Engineer: A tryptophan, the only one at the site, stands out on a strand of our target, a bacterial DUF4911 domain-containing protein. The target reads: MANINDLVLVYLDHKPAFYARIDDITPDIKKGWYQVELLVLTLPPQTLVWILEEAHIRGEEFTMGGRPVRLVPVPPKPQPKPESPGPEGKGKVIPLRKT

The starting binder is a nanobody, numbered sequentially along its chain: EVQLLESGGGEVQPGGSLRLSCAASGFTISFIVMHWYRQAPGKQREWVSTIYVDGETDYASSVKGRFTISRDNAKNTLYLQMSSLRAEDTAVYYCAKLNPSRLGSSDFDYWGQGTLVTVKP

Here is the predicted structure of the unmutated complex.
Amino acid sequence: MANINDLVLVYLDHKPAFYARIDDITPDIKKGWYQVELLVLTLPPQTLVWILEEAHIRGEEFTMGGRPVRLVPVPPKPQPKPESPGPEGKGKVIPLRKT
Amino acid sequence: EVQLLESGGGEVQPGGSLRLSCAASGFTISFIVMHWYRQAPGKQREWVSTIYVDGETDYASSVKGRFTISRDNAKNTLYLQMSSLRAEDTAVYYCAKLNPSRLGSSDFDYWGQGTLVTVKP
Repeated sequence: MANINDLVLVYLDHKPAFYARIDDITPDIKKGWYQVELLVLTLPPQTLVWILEEAHIRGEEFTMGGRPVRLVPVPPKPQPKPESPGPEGKGKVIPLRKT
Repeated sequence: EVQLLESGGGEVQPGGSLRLSCAASGFTISFIVMHWYRQAPGKQREWVSTIYVDGETDYASSVKGRFTISRDNAKNTLYLQMSSLRAEDTAVYYCAKLNPSRLGSSDFDYWGQGTLVTVKP
């Protein structure tokens, strides 16, 4: 599930089109929809705001202008596996900051 | 400001080869999908090839197996290697950058000036 400050790879026509960072997610006036602020990581970067359902933010496919689009979180860098028993280096799952 | 400058066009015999270049400035080519298009005189602009952010490529059926899209990220340059050229490949070739603000539009905001490829009969 993508969160604020996550890096996503945006797929267009089922192929990777560009990287973006999610800078903000705020509720839209339409219930169940969110204003998703994306920083497209071109140089210079370009800011977009997309209106998406929560499922789209989680990675469900949607359409824009008749083209399939999907947000795929870029996984964090793999951390070295700890040698000690019972390593819980990851924190709790953090819900979205705003709903 | 985004600029795209195509080069490498010229006259070539049938069966010949050319390599087109597209020097990009104002953005980093590897972070966004890039295209080649072509337009023959009096015809509509036609999609030729696409290279995706992960390096996957796609081609129009009319050029598949003969054309290769690639990029050199250090030079910020897109290429189209054309081989086994035919008379129907005669066109002005354009590179294009996707505009994320206009998804679903047939009008991409950023095009080069084009480079002419002529395949002599």

Analyst: The structures and binding effects here are predictions, and experiments might show otherwise. The starting nanobody has no reliable placement on the target.

Engineer: What happens in its third binding loop, CDR3, with arginine in place of Ser101 and histidine in place of Leu103?

Analyst: The predicted effect is negative. Neither version docks convincingly, so contacts cannot explain it.

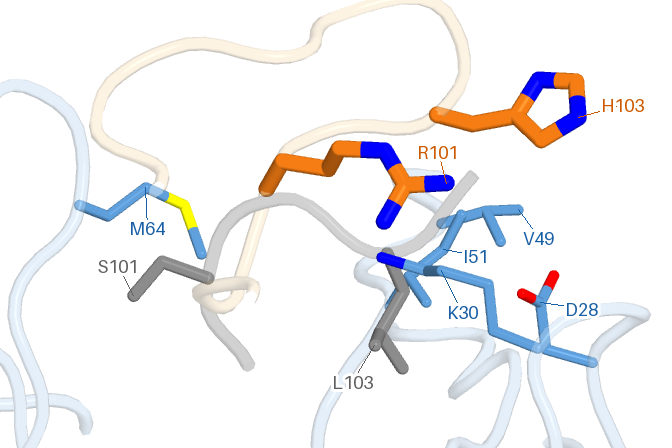
Arginine in place of Ser101 and histidine in place of Leu103 near target Val49 and Met64, with old side chains overlaid in gray, new ones orange and target residues blue. Dashes in these pictures mark polar contacts in a single prediction; the text goes by what most predictions agree on, which may be fewer bonds.

Engineer: And isoleucine in place of Gly26 and arginine in place of Ile32 in CDR1, with glutamine in place of Val53 in CDR2?

Analyst: That is a poorer predicted binder than the start, and its placement remains uncertain.

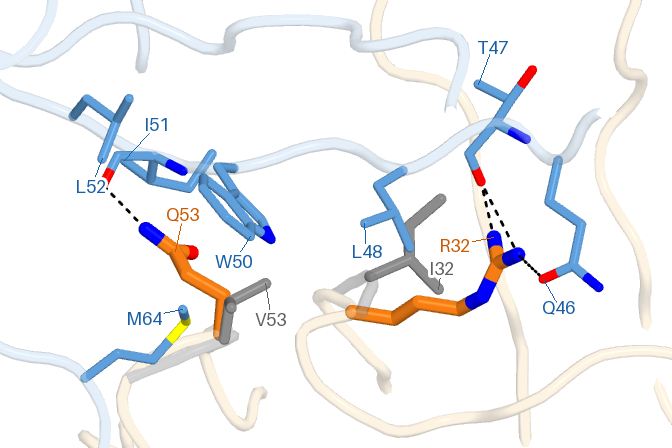
Glutamine in place of Val53 and arginine in place of Ile32, old binder overlaid, near target Leu48 and Trp50.

Engineer: How about threonine in place of Ile32 and tyrosine in place of Leu98?

Analyst: It is expected to be a weaker binder. Both edits add hydroxyls, but no dependable contacts show whether that matters.

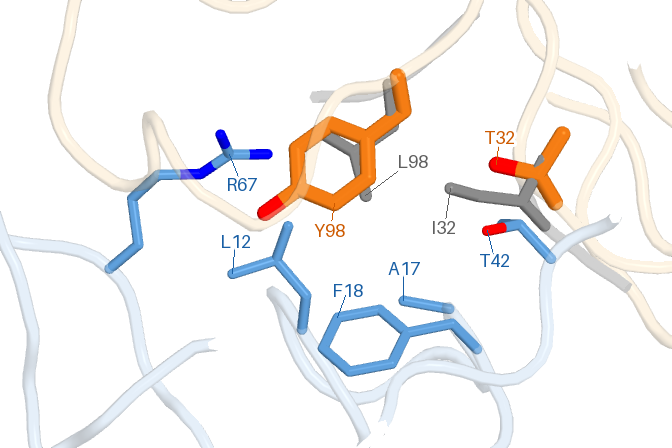
Tyrosine in place of Leu98 and threonine in place of Ile32, with target Leu12, Phe18 and Thr42.

Engineer: Methionine in place of Phe27, isoleucine in place of Ser101 and alanine in place of Gly104?

Analyst: These have a negative predicted effect. A more hydrophobic CDR3 still leaves this design without a settled position.

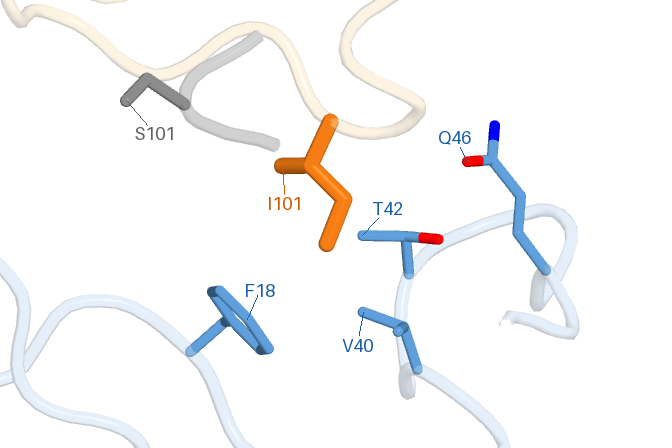
Isoleucine in place of Ser101, old binder overlaid, near target Phe18, Val40 and Gln46.

Engineer: What about glutamate in place of Tyr52 and tryptophan in place of Pro100?

Analyst: This too is a poorer predicted binder, with no trustworthy interface to interpret. The start remains the current lead.

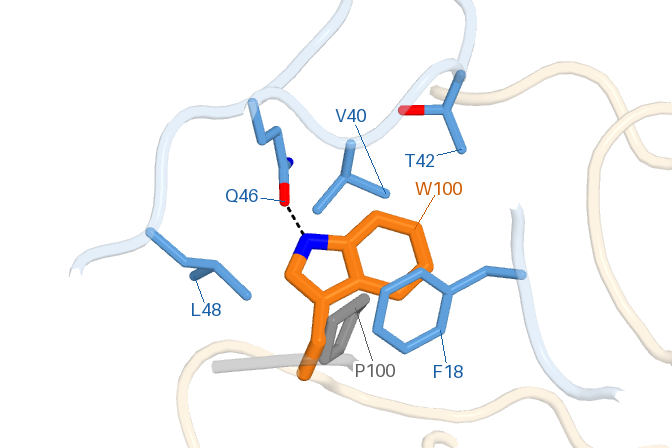
Tryptophan in place of Pro100, with target Phe18, Val40 and Leu48.

Engineer: And arginine in place of Glu56, with phenylalanine in place of Leu103?

Analyst: The predicted effect is positive, making this the current lead. The binder now docks, with its Phe103 against target Leu12, Phe18, Trp50, Met64 and Val69, a hydrophobic patch suited to a nonpolar ring. Its Arg56 only grazes target Tyr11, Lys15 and Pro16. The edits arrive together, so neither earns sole credit.

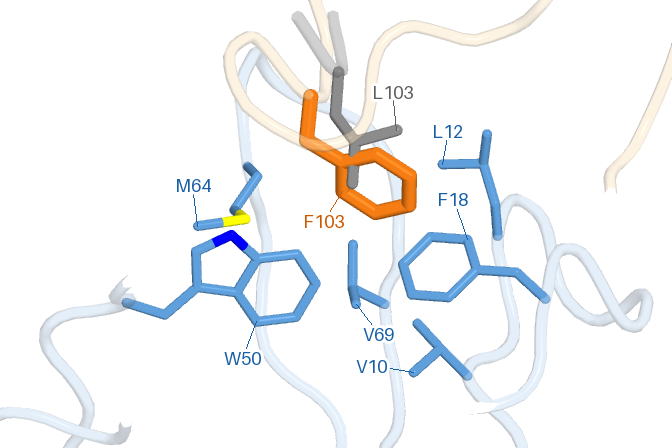
Phenylalanine in place of Leu103, with target Leu12, Phe18, Trp50 and Met64.

Engineer: From there, serine in place of Gly26, tyrosine in place of Phe31 and isoleucine in place of Ser101?

Analyst: That is expected to be a far weaker binder. In the current lead, Phe31 rests on target Thr42 and Leu43, and the binder's Ser101 hydrogen-bonds to target Gln46. The variant loses its placement. Isoleucine lacks serine's hydroxyl, but any of these edits could be responsible.

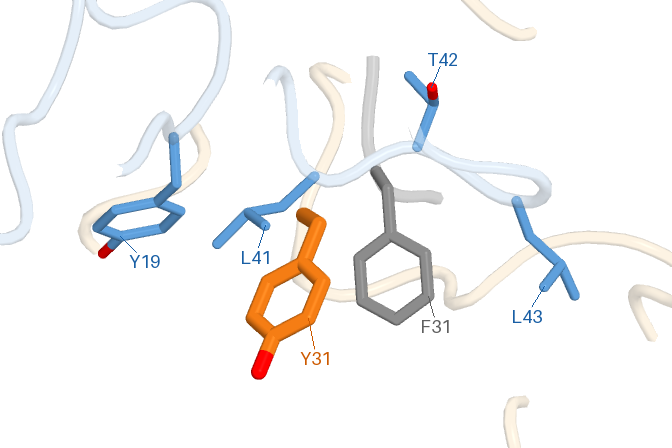
Tyrosine in place of Phe31, with target Thr42 and Leu43.

Engineer: Tyrosine in place of Asp58 and histidine in place of Ser101?

Analyst: The predicted effect is strongly negative, and docking becomes uncertain. The binder gives up both the aspartate that forms a salt bridge with target Lys15 and the serine bonded to target Gln46. Either loss may matter.

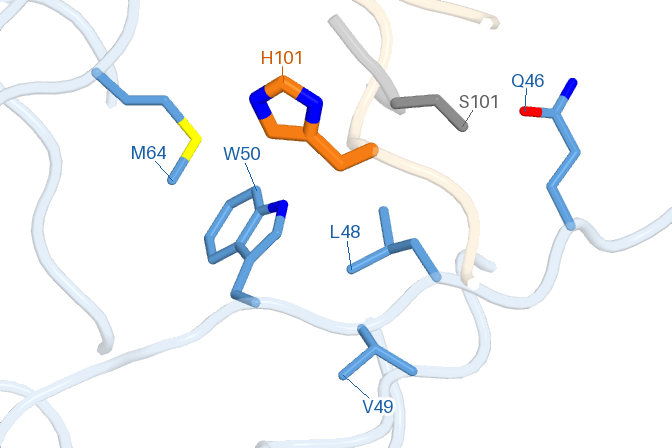
Histidine in place of Ser101, with target Gln46, Leu48 and Trp50.

Engineer: What does phenylalanine in place of Asp54 do alone?

Analyst: It makes a much poorer predicted binder. The aspartate, in CDR2, lies against target Pro16, whereas the variant has no clear placement. Perhaps the ring is hard to accommodate among these particular binder neighbours.

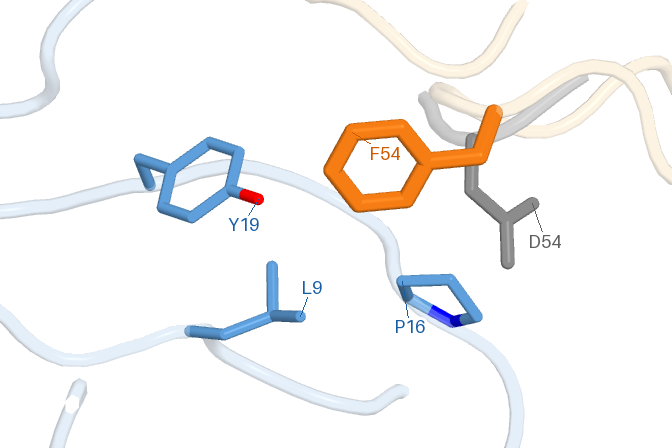
Phenylalanine in place of Asp54, laid onto the earlier pose near target Leu9, Pro16 and Tyr19.

Engineer: And methionine in place of Gly26, with serine in place of both Asp54 and Asp58?

Analyst: Predicted binding is far weaker, with no reliable pose. Serine cannot keep the salt bridge to target Lys15, a plausible cost, though the other edits also alter residues touching the target.

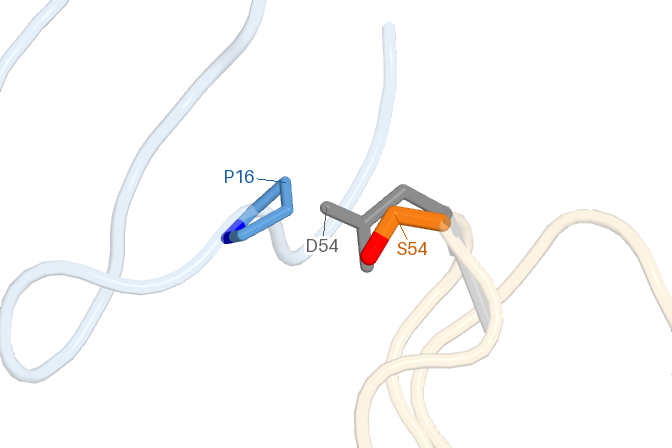
Serine in place of Asp54, laid onto the earlier pose near target Pro16.

Engineer: How about just tyrosine in place of Phe103?

Analyst: Its predicted effect is sharply negative, and the binder no longer settles. The only addition is a hydroxyl, which suggests that the patch around target Phe18, Trp50 and Met64 tolerates a buried polar group poorly.

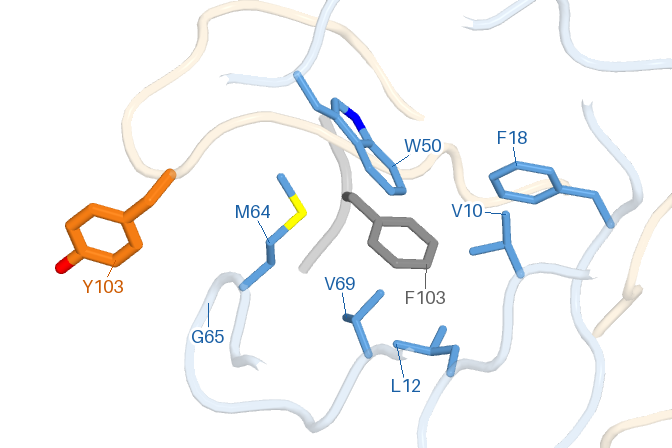
Tyrosine in place of Phe103, laid onto the earlier pose near target Phe18, Trp50 and Met64.

Engineer: Tryptophan in place of Tyr52 and leucine in place of Val53?

Analyst: This is a better predicted binder and becomes the current lead. Trp52 keeps tyrosine's contacts with target Lys15 and Pro16 and adds Leu12, Asp13 and Ala17. The binder's Leu53 retains a backbone hydrogen bond to target Pro16 and extends its packing from Ala17 and Tyr19 to Pro16 and Phe18. The larger side chains seem to cover this strand more fully. Meanwhile, binder Arg56 settles against target Lys15, and binder Pro100 leaves target Gln46.

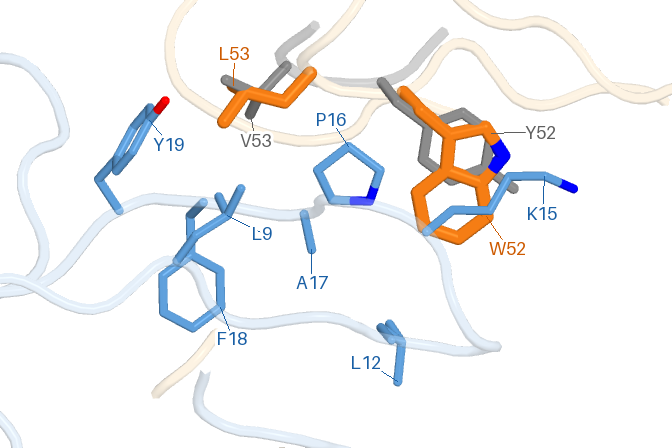
Leucine in place of Val53 and tryptophan in place of Tyr52, with target Lys15 through Tyr19.

Engineer: What about leucine in place of Phe31, phenylalanine in place of Asp54 and glutamate in place of Arg56?

Analyst: Together they have a positive predicted effect, and all three enter the current lead. Leu31 keeps the contacts with target Thr42 and Leu43. Binder Phe54 reaches beyond target Pro16 to Leu9 and Tyr19, and the restored Glu56 forms a salt bridge with target Lys15, where arginine offered a like charge. Binder Trp52 loses target Asp13. Since Phe54 alone is strongly unfavourable in the earlier design, its value apparently depends on its neighbours.

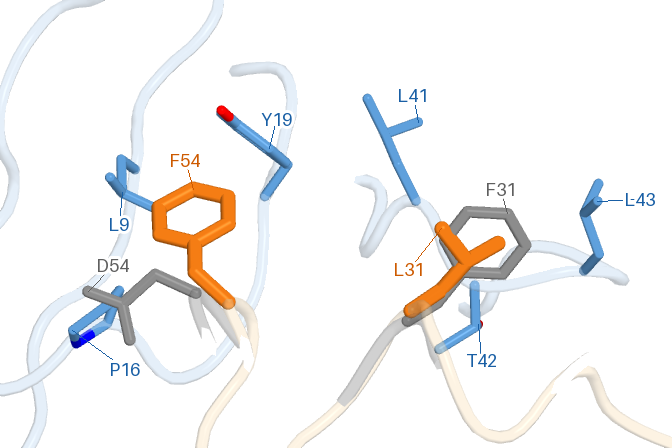
Leucine in place of Phe31 and phenylalanine in place of Asp54, with target Leu9, Tyr19, Thr42 and Leu43.

Engineer: Leucine in place of Phe27, isoleucine in place of Leu31 and phenylalanine in place of Leu98?

Analyst: That design is expected to be a much weaker binder. Yet position 31 still meets target Thr42 and Leu43, position 98 still meets target Leu12 and Phe18, and position 27 loses only a glancing touch on target Pro44. The contacts do not explain so large a drop.

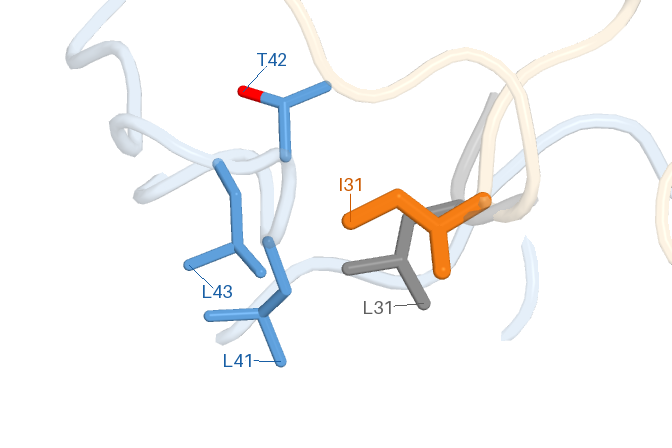
Isoleucine in place of Leu31, with target Leu41, Thr42 and Leu43.

Engineer: And valine in place of Leu53, with leucine in place of Phe103?

Analyst: The predicted effect is negative. Val53 keeps only target Ala17, losing the other packing and the backbone bond to Pro16. Binder Leu103 stays on target Trp50 and Met64 and trades Val69 for Leu12. The thinner contact along the strand looks the likelier cause.

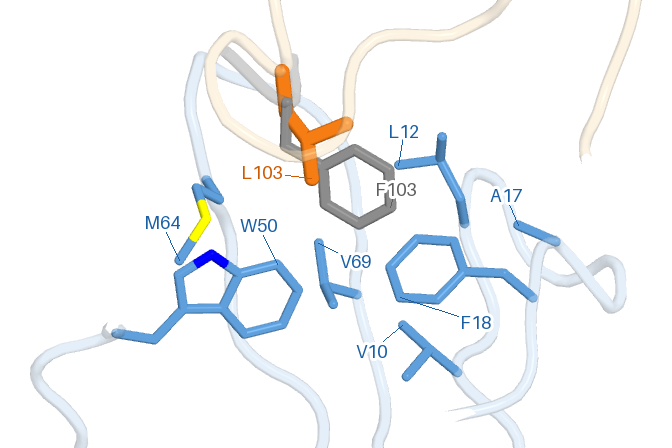
Leucine in place of Phe103, with target Leu12, Trp50 and Met64.

Engineer: Glycine in place of Trp52 and serine in place of Asp58?

Analyst: A far poorer predicted binder results, with no dependable placement. The edits remove both the ring covering target Leu12, Lys15 and Ala17 and a charge paired with Lys15, probably leaving CDR2 too little grip.

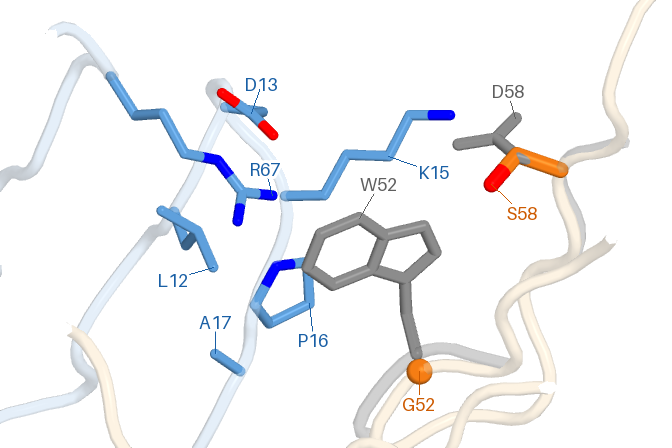
Glycine in place of Trp52 and serine in place of Asp58, laid onto the earlier pose near target Leu12 and Lys15.

Engineer: How about valine in place of Phe54 and isoleucine in place of Pro100?

Analyst: Expected binding is much weaker. Val54 makes no lasting contact where the ring covered target Leu9, Pro16 and Tyr19. Binder Ile100 still meets target Phe18, Val40 and Leu48 but loses the backbone hydrogen bond to Trp50. Binder Val33 also loses its backbone bond to target Ala17, and binder Leu53 its packing on target Pro16, suggesting a broader loosening.

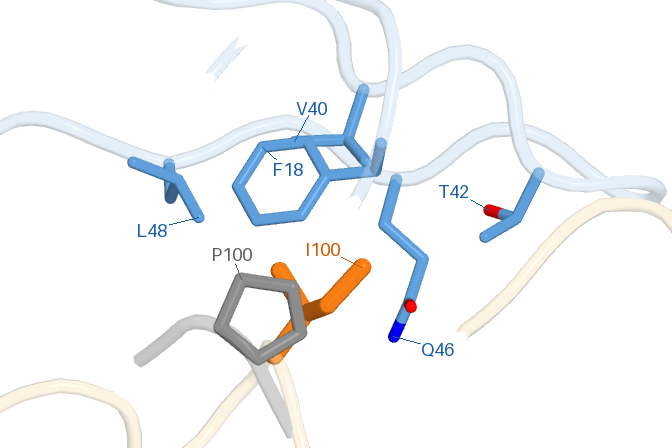
Isoleucine in place of Pro100, with target Phe18, Val40 and Leu48.

Engineer: Lysine in place of Leu31 and isoleucine in place of Trp52?

Analyst: The predicted effect is heavily negative, and the pose becomes unreliable. Lysine brings a charge to where leucine lay on target Thr42 and Leu43, while isoleucine offers target Leu12, Lys15 and Ala17 less surface than tryptophan. Both could contribute.

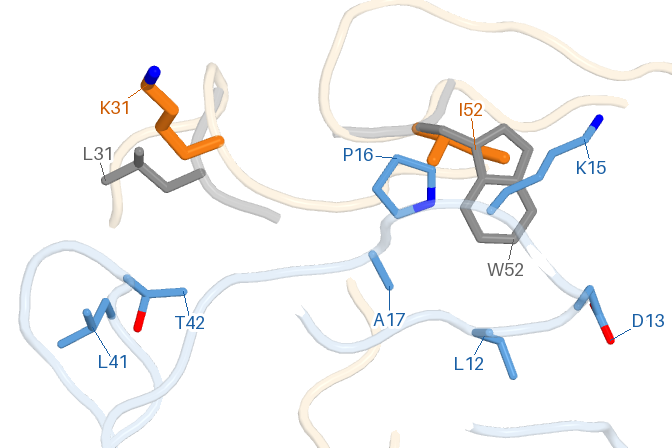
Isoleucine in place of Trp52 and lysine in place of Leu31, laid onto the earlier pose near target Lys15 and Thr42.

Engineer: And leucine in place of Phe103 by itself?

Analyst: It is expected to be a stronger binder and becomes the current lead. Leucine keeps target Trp50 and Met64 and exchanges Val69 for Leu12, perhaps fitting the patch better in this setting. The earlier design with this edit differs only in having valine at binder position 53, so that setback points to the loss of Leu53.

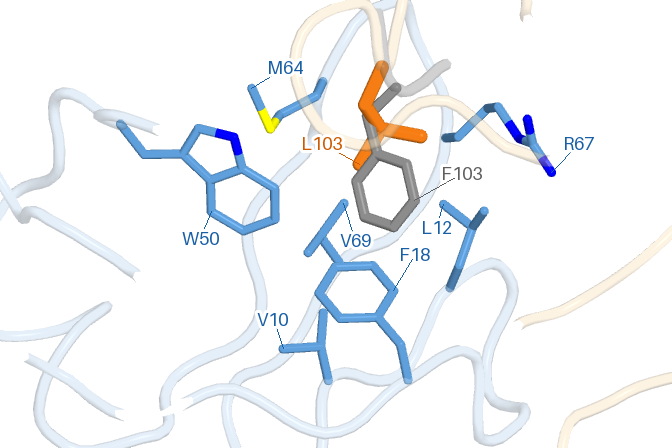
Leucine in place of Phe103, with target Leu12, Trp50, Met64 and Val69.

Engineer: Which design is best overall?

Analyst: That one, a far better predicted binder than the start. It carries leucine in place of Phe31, tryptophan in place of Tyr52, leucine in place of Val53 and phenylalanine in place of Asp54, with Glu56 and Leu103 restored: EVQLLESGGGEVQPGGSLRLSCAASGFTISLIVMHWYRQAPGKQREWVSTIWLFGETDYASSVKGRFTISRDNAKNTLYLQMSSLRAEDTAVYYCAKLNPSRLGSSDFDYWGQGTLVTVKP

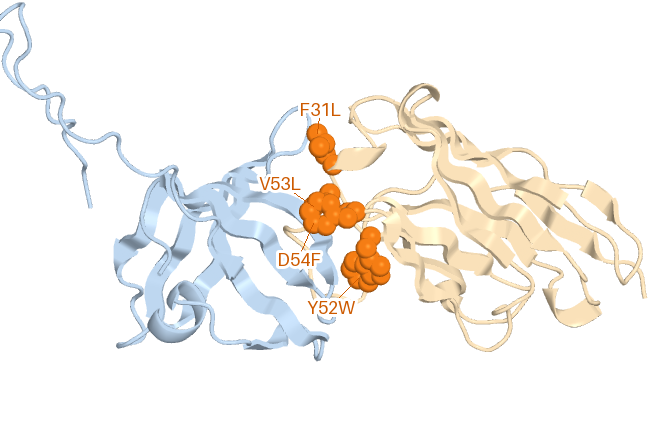
The whole final complex, with the target pale blue, the binder pale orange and side chains differing from the start as orange spheres.

Engineer: So what does this target want from a binder?

Analyst: The predictions favor hydrophobic cover over its strands, held in register by backbone hydrogen bonds from binder Thr28, Val33 and Leu53 to target Leu43, Ala17 and Pro16, respectively. In CDR2, they favor bulky Trp52, Leu53 and Phe54 together along target Lys15 to Tyr19, with acidic Glu56 and Asp58 pairing with that lysine. In CDR1, nonpolar Leu31 and Ile32 lie around target Thr42. In CDR3, Leu98 and Pro100 cover target Phe18, the proline's backbone bonds to target Trp50, and position 103 suits a nonpolar side chain, here preferably leucine.

They argue most directly against tyrosine at binder position 103 and a return to valine at 53. Shrinking Trp52 or Phe54, putting a charge at 31, and replacing Asp58, Pro100 or Ser101 also look unfavourable, though that evidence comes only from combined edits.